Researcher: An arginine sits between an aspartate and a proline at this site on the hydrogenase maturation protease from Acidihalobacter.

The target is: MTRLAILGIGSPFGGDRIAWILVERLRRSRFAPAHDVIVETLDRPGPALLERLQCVERAILVDAVAGGCEPAAWYAEDTFARFASPLSGHAIGLAETLDLGRALGDLPALELLGLRLRADGTADPHACTAGLRLLIRRLRSLSR

The starting 70-residue minibinder is: NRRKEKLSNLTPEEKLELPEKVVAFVLSQMAENAKEVAEEGGTEEAKKRAKSLNKEFIKFGIELIKKILQ

The predicted pose of the binder on its target:
């Protein structure tokens, strides 16, 4: 069983790509996680997300959010649902995926990293850099 | 496996409720696929992508419901 997954949830369109961009930067960085960590992009939530969640002990979900106070931030699950962006198209799908996962006993420890979208649906220009800094700090903490 | 343990211990009420959650999940995913096709302007590429994803999602839902009800 894999201990950790880092899952960038997005799509190819507009600001919705920001989580993929972050994950790809992580993969190319010297901070890329060790062999027992899954680092993937997911094309929207759904069956693939659900199946990854059941296979890991901890998951860090990276996704676009609307209305946050910071370019990137950690969210509690209930707060994340409030900020899940209808502009990204993921809000309903992610909520339904987590609801089903909870009912199936699939959910691991979850951490939610939100990357801020502007009102027009484009990514905050600082979101990727701020998000990557938060993620790397967290990964160092988990590796001790 | 957490899922296997949960499915082994389902109450009769959960066996009635979980299939409904699976259907809601599948329908929500198919609705998102339809929205994407519209946002892409209805191109053949977008339609093929949505059709392929919908088939996968429906198959996933059917197999999961079978496991719930076994």
């Amino acid at each position: 069983m894999t201990r950790l997954a880092i899952l960038g949830i997005g799509s190819p369109f507009g600001g919705d790509r920001i989580a993929w961009i972050l994950v790809e930067r992580l993969r190319r960085s010297r901070f890329a996680p060790a062999h027992d960590v899954i680092v993937e992009t997911l094309d929207r939530p759904g069956p693939a997300l659900l199946e990854r969640l059941q296979c890991v002990e901890r998951a860090i979900l990276v996704d676009a959010v609307a209305g946050g106070c910071e370019p990137a931030a950690w969210y509690a699950e209930d707060t994340f649902a409030r900020f899940a962006s209808p502009l990204s198209g993921h809000a309903i799908g992610l909520a339904e995926t987590l609801d089903l996962g909870r009912a199936l006993g699939d959910l691991p420890a979850l951490e939610l990293l939100g990357l801020r979208l502007r009102a027009d649906g484009t990514a905050d220009p600082h979101a990727c850099t701020a998000g990557l800094r938060l993620l790397i700090r967290r990964l160092r903490s988990l590796s001790r | 496996n957490r899922r296997k343990e949960k499915l082994s211990n389902l109450t009769p009420e959960e066996k009635l409720e979980l299939p409904e959650k699976v259907v809601a999940f599948v329908l929500s995913q198919m609705a998102e696929n339809a929205k994407e096709v519209a946002e892409e302007g209805g191109t053949e590429e977008a339609k093929k992508r949505a059709k392929s994803l919908n088939k996968e999602f429906i198959k996933f839902g059917i197999e999961l419901i079978k496991k719930i009800l076994q």

Modeller: Every structure and binding outcome here comes from prediction, not measurement. That arginine is target R44, which faces binder helices 2 and 3. Helix 1 lies near target Q54 and D106.

Researcher: True or false: E to D at position 32 with E to K at position 40 would outperform the start.

Modeller: False, they are predicted to tie, so the start stays. On helix 2, either acid at 32 only grazes the target, and either residue at 40 rests against target F13.

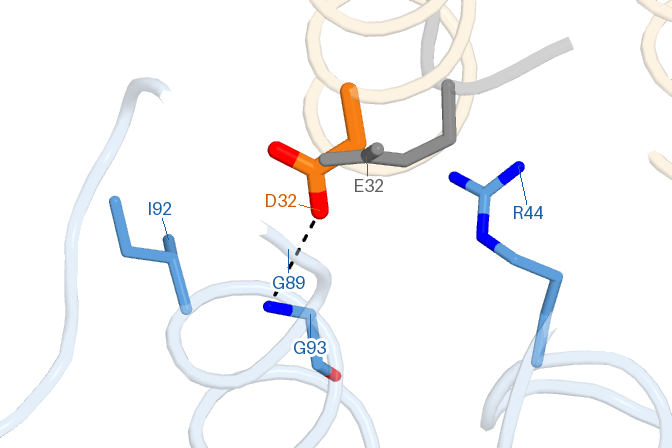
E to D at position 32 near target R44, G89, I92 and G93, with the old side chain gray, the new orange and target residues blue. Dashes in these pictures mark polar contacts in a single prediction; only those that persist from model to model count as bonds in the text.

Researcher: Is K to H at position 6 with F to D at position 57 an upgrade or a downgrade?

Modeller: A predicted upgrade, and both carry forward. On helix 1, H6 keeps the contacts with target L104 and G105 and adds a hydrogen bond to the A103 backbone. On helix 3, D57 trades packing against target P47 for a salt bridge with R44. Either polar pairing could explain the gain.

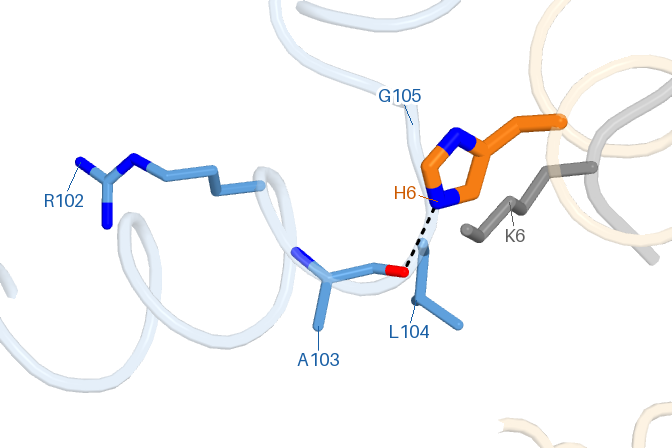
K to H at position 6 near target A103, L104 and G105.

Researcher: Would skipping R to H at position 2 with V to F at position 22 mean missing a better binder?

Modeller: No, predicted binding is far worse, with no reliable placement. Binder V22 only brushes target L100, but R2 hydrogen-bonds to the backbone of target L53, Q54, V56 and D106. Histidine probably cannot span that network.

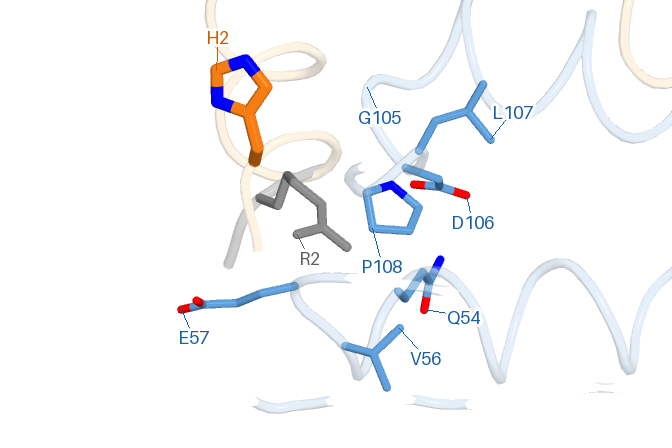
R to H at position 2, overlaid on the earlier pose, near target Q54, V56 and D106.

Researcher: Would L to W at position 53 with D to W at position 57 be a step backward?

Modeller: Yes, modelled binding worsens. On helix 3, W53 extends leucine's contact with target R44 to D43 and G46. W57 lies against target P45 through P47 but gives up the R44 salt bridge, which the added packing may not repay.

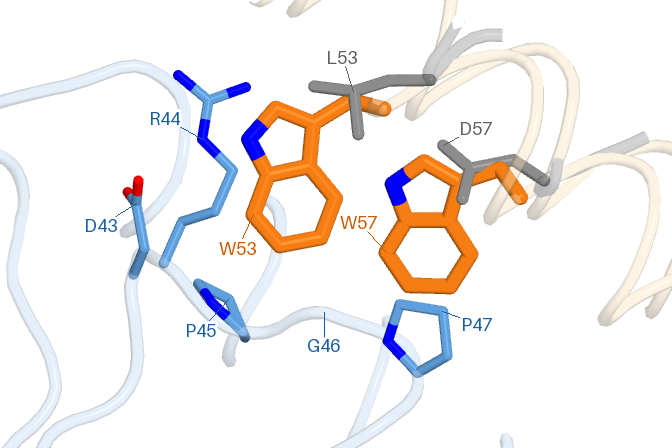
L to W at position 53 and D to W at position 57 near target D43 through P47.

Researcher: Should I expect S to K at position 28 with L to I at position 64 to boost binding?

Modeller: Yes, a boost is predicted, making this the best design so far. On helix 2, serine touches target I92 and E96, whereas lysine forms a salt bridge with E96. Either residue at 64 meets target L104. The charge pair is a plausible cause, though not isolated.

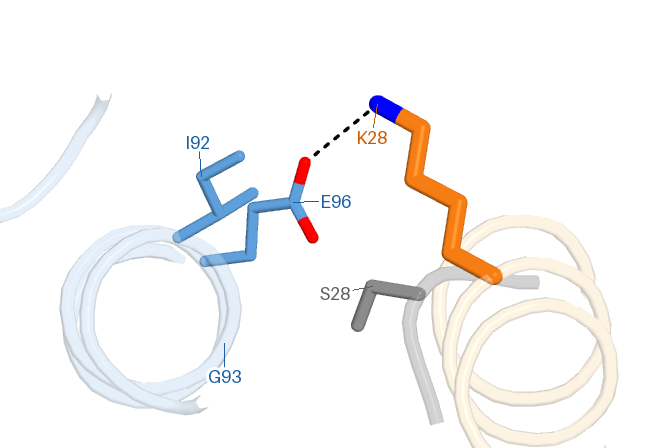
S to K at position 28 near target I92, G93 and E96.

Researcher: True or false: K to R at position 51 with L to F at position 53 would outperform that design.

Modeller: False, a tie is predicted, so neither is kept. Position 51 makes no lasting contact either way. Binder F53 still meets target R44 and adds D43, without evident benefit.

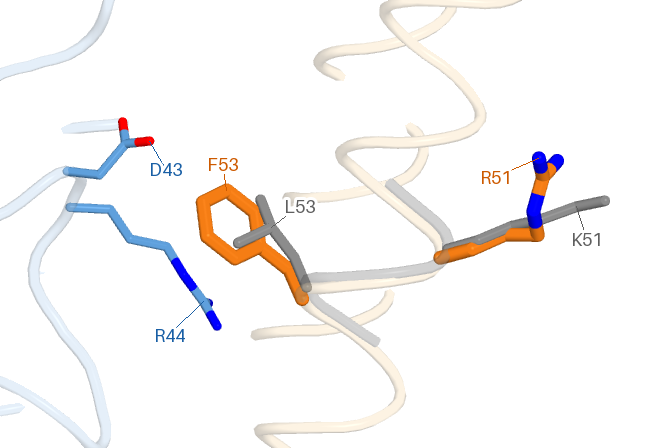
L to F at position 53 and K to R at position 51, with target D43 and R44.

Researcher: K to R at position 28 with Q to Y at position 29: upgrade or downgrade?

Modeller: A predicted downgrade. Position 28 keeps its bridge to target E96, and 29 its hydrogen bond to the target P45 backbone. Tyrosine adds packing, but binder R49 loses target P12 and F13, so the extra bulk may shift the fit.

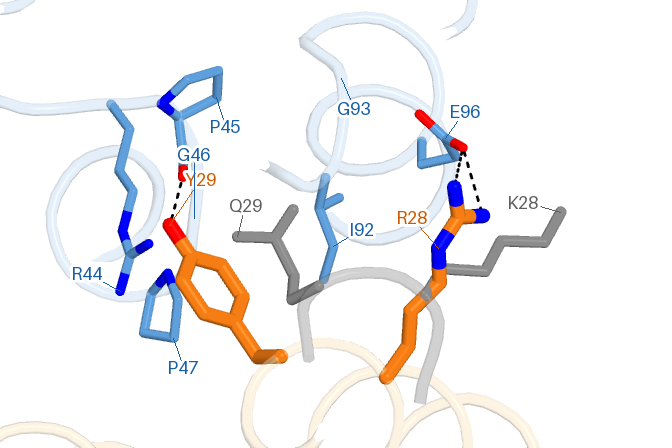
Q to Y at position 29 and K to R at position 28 near target P45, I92 and E96.

Researcher: If I drop Q to S at position 29 with L to H at position 53, do I miss a better binder?

Modeller: No, predicted binding is about the same, and neither is kept. Binder S29 hydrogen-bonds to target R44 instead of P45, while H53 stays against target R44 and hydrogen-bonds to D43. Both positions seem to allow alternatives.

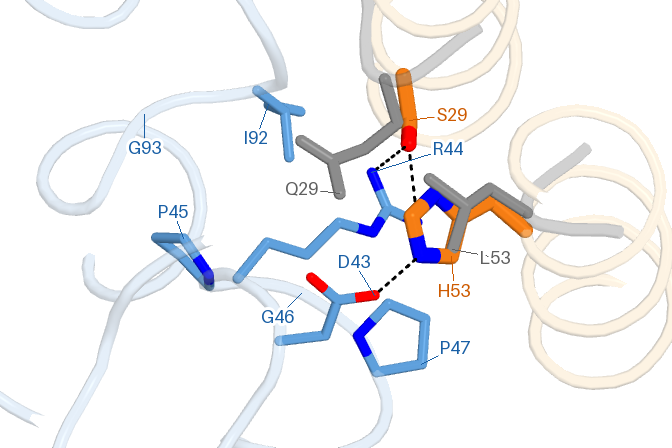
Q to S at position 29 and L to H at position 53 near target D43, R44 and P45.

Researcher: Would N to E at position 1 with R to K at position 3 set the binder back?

Modeller: Yes, predicted binding falls sharply, and no dependable pose emerges. Binder N1 hydrogen-bonds to target Q54, and R3 bridges target E51 and D106. Lysine may not serve both acids, or the new glutamate may repel them.

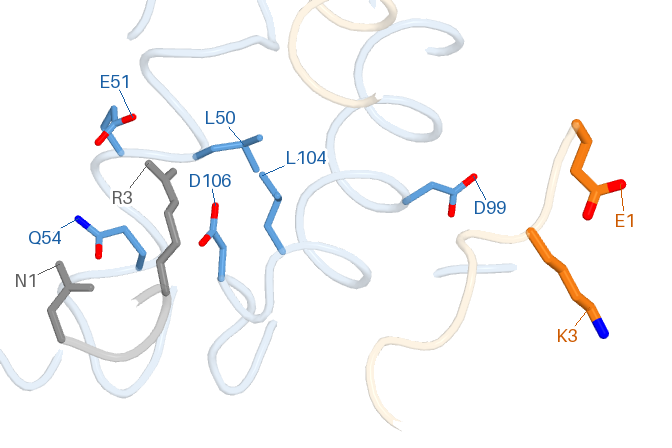
R to K at position 3 and N to E at position 1, overlaid on the earlier pose, near target E51, Q54 and D106.

Researcher: Should I expect a boost from L to F at position 18 with E to K at position 40?

Modeller: No, expect a large decline. Position 18 still meets target A103 and L104, and 40 meets target F13, so the contacts don't explain it. Binder K40 was part of the first round's tie, which casts suspicion on the bulkier F18.

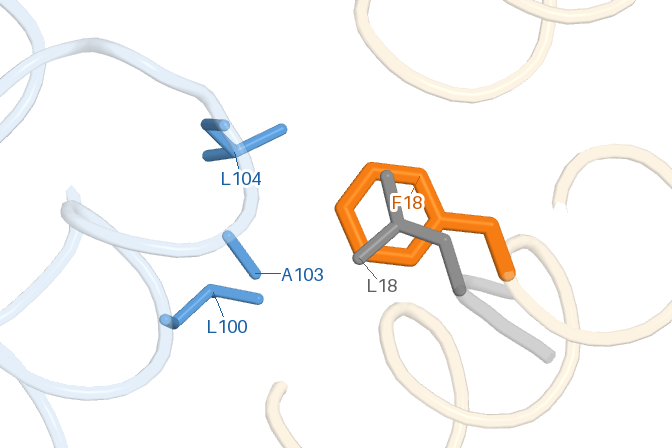
L to F at position 18 near target L100, A103 and L104.

Researcher: True or false: R to V at position 2 with K to V at position 21 would beat the best design so far.

Modeller: False, it is predicted to do far worse, and its placement is uncertain. Binder K21 only skims target L100 and A103, so I suspect position 2, where valine's side chain cannot replace arginine's hydrogen bonds.

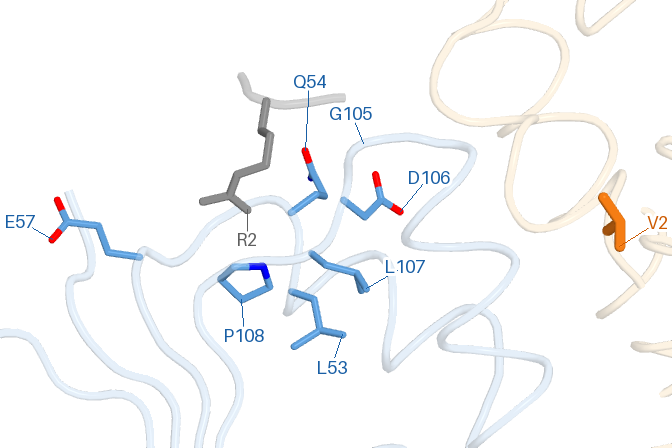
R to V at position 2, overlaid on the earlier pose, near target L53, Q54 and D106.

Researcher: Is R to N at position 2 with R to Y at position 3 an upgrade or a downgrade?

Modeller: A large predicted downgrade, without a trustworthy pose. Asparagine likely falls short of the target backbone that binder R2 holds, and neutral tyrosine cannot form salt bridges with target E51 and D106.

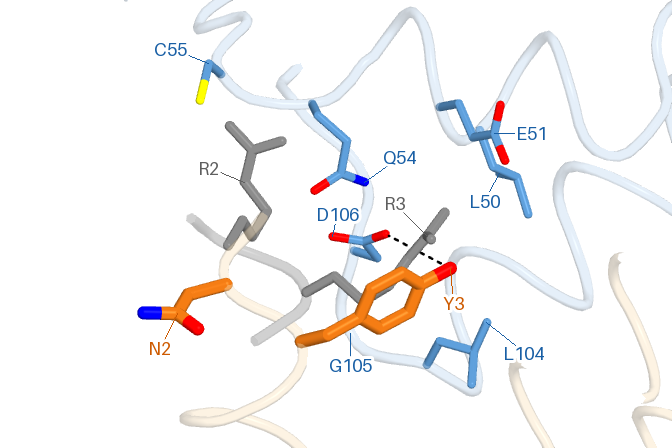
R to N at position 2 and R to Y at position 3, with target E51, Q54 and D106.

Researcher: Would leaving out L to W at position 7 with K to R at position 21 cost me a better binder?

Modeller: No, computed binding drops steeply. Either residue at 7 hardly reaches target L104. Binder R21 gains a salt bridge with target D99, but R2 loses its bonds to target L53, Q54 and V56, which probably matter more.

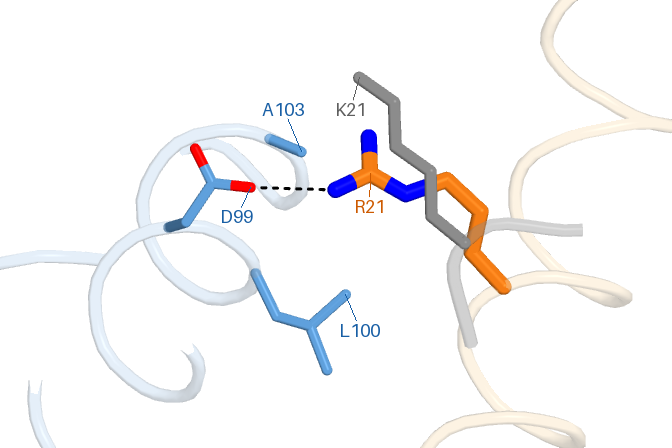
K to R at position 21 near target D99, L100 and A103.

Researcher: Would R to F at position 2 with F to V at position 25 be a step backward?

Modeller: Yes, a large one in the prediction, with no convincing placement. Phenylalanine lacks arginine's hydrogen-bond donors, and valine probably covers less of target P47, E96, T97 and L100 than binder F25 does.

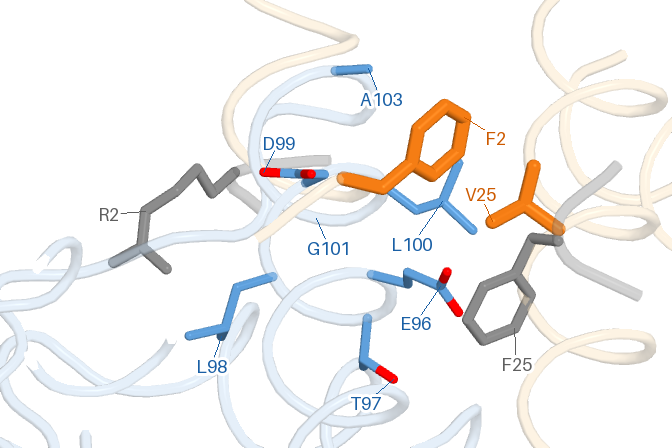
R to F at position 2 and F to V at position 25, overlaid on the earlier pose, with target E96, T97 and L100.

Researcher: Should K to S at position 21 with E to K at position 56 boost binding?

Modeller: No, expect a steep decline. The pose is unresolved, but binder E56 normally pairs with target R44, which lysine might repel. Losing the light contacts of binder K21 could also contribute.

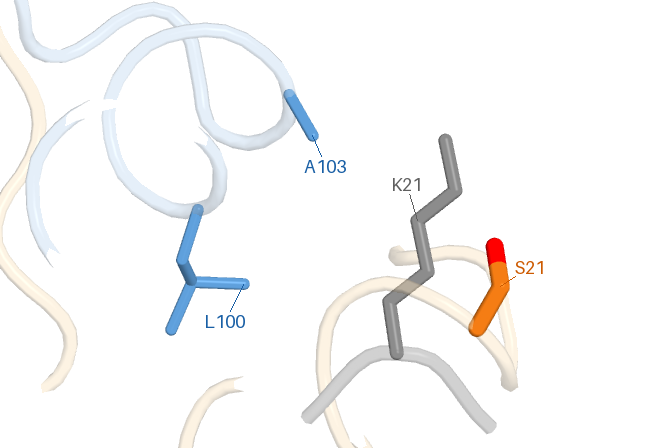
K to S at position 21, overlaid on the earlier pose, near target L100 and A103.

Researcher: True or false: R to N at position 3 with E to Y at position 32 would outperform the best design so far.

Modeller: False, predicted binding is far weaker. Position 32, previously without a stable contact, now touches target I92 and G93 and hydrogen-bonds to E96. Binder N3 still meets target Q54 but loses the E51 and D106 bridges, likely the greater effect.

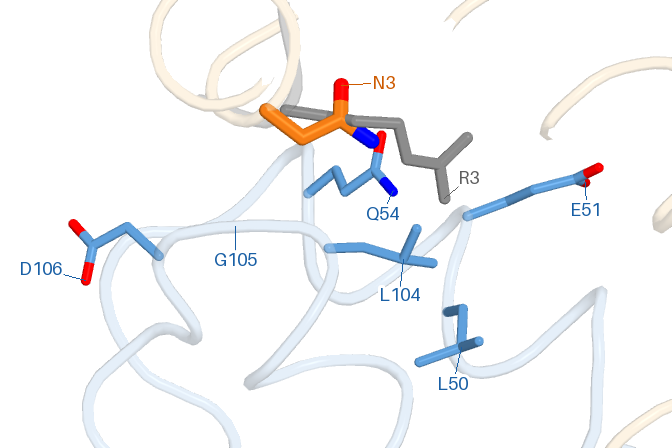
R to N at position 3 near target E51, Q54 and D106.

Researcher: Which design is best overall?

Modeller: The one from round five, predicted to bind better than the start, with H6, K28, D57 and I64: NRRKEHLSNLTPEEKLELPEKVVAFVLKQMAENAKEVAEEGGTEEAKKRAKSLNKEDIKFGIEIIKKILQ

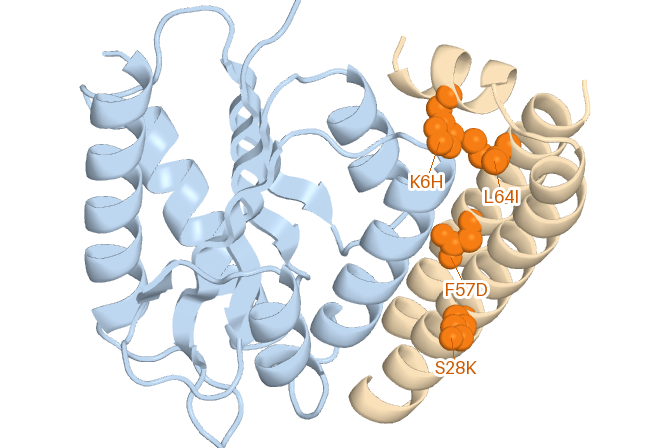
The final complex, with the target pale blue, the binder pale orange and side chains that differ from the start as orange spheres.

Researcher: What does this target want from a binder?

Modeller: The mutations come in pairs, so individual roles are inferred. The predictions favor arginine at 2 to hold the target backbone, and at 3 to pair with target E51 and D106. They favor histidine at 6 beside target A103, lysine at 28 facing target E96, and acids at 56 and 57 facing target R44. Hydrophobic binder residues L18, F25, F60 and I64 cover the patch formed by target P47, L100 and L104.

They argue against replacing either helix 1 arginine, putting positive charge at 56, or adding bulky aromatics at 18, 29 or 57. Extra contacts do not appear to make up for lost polar anchors.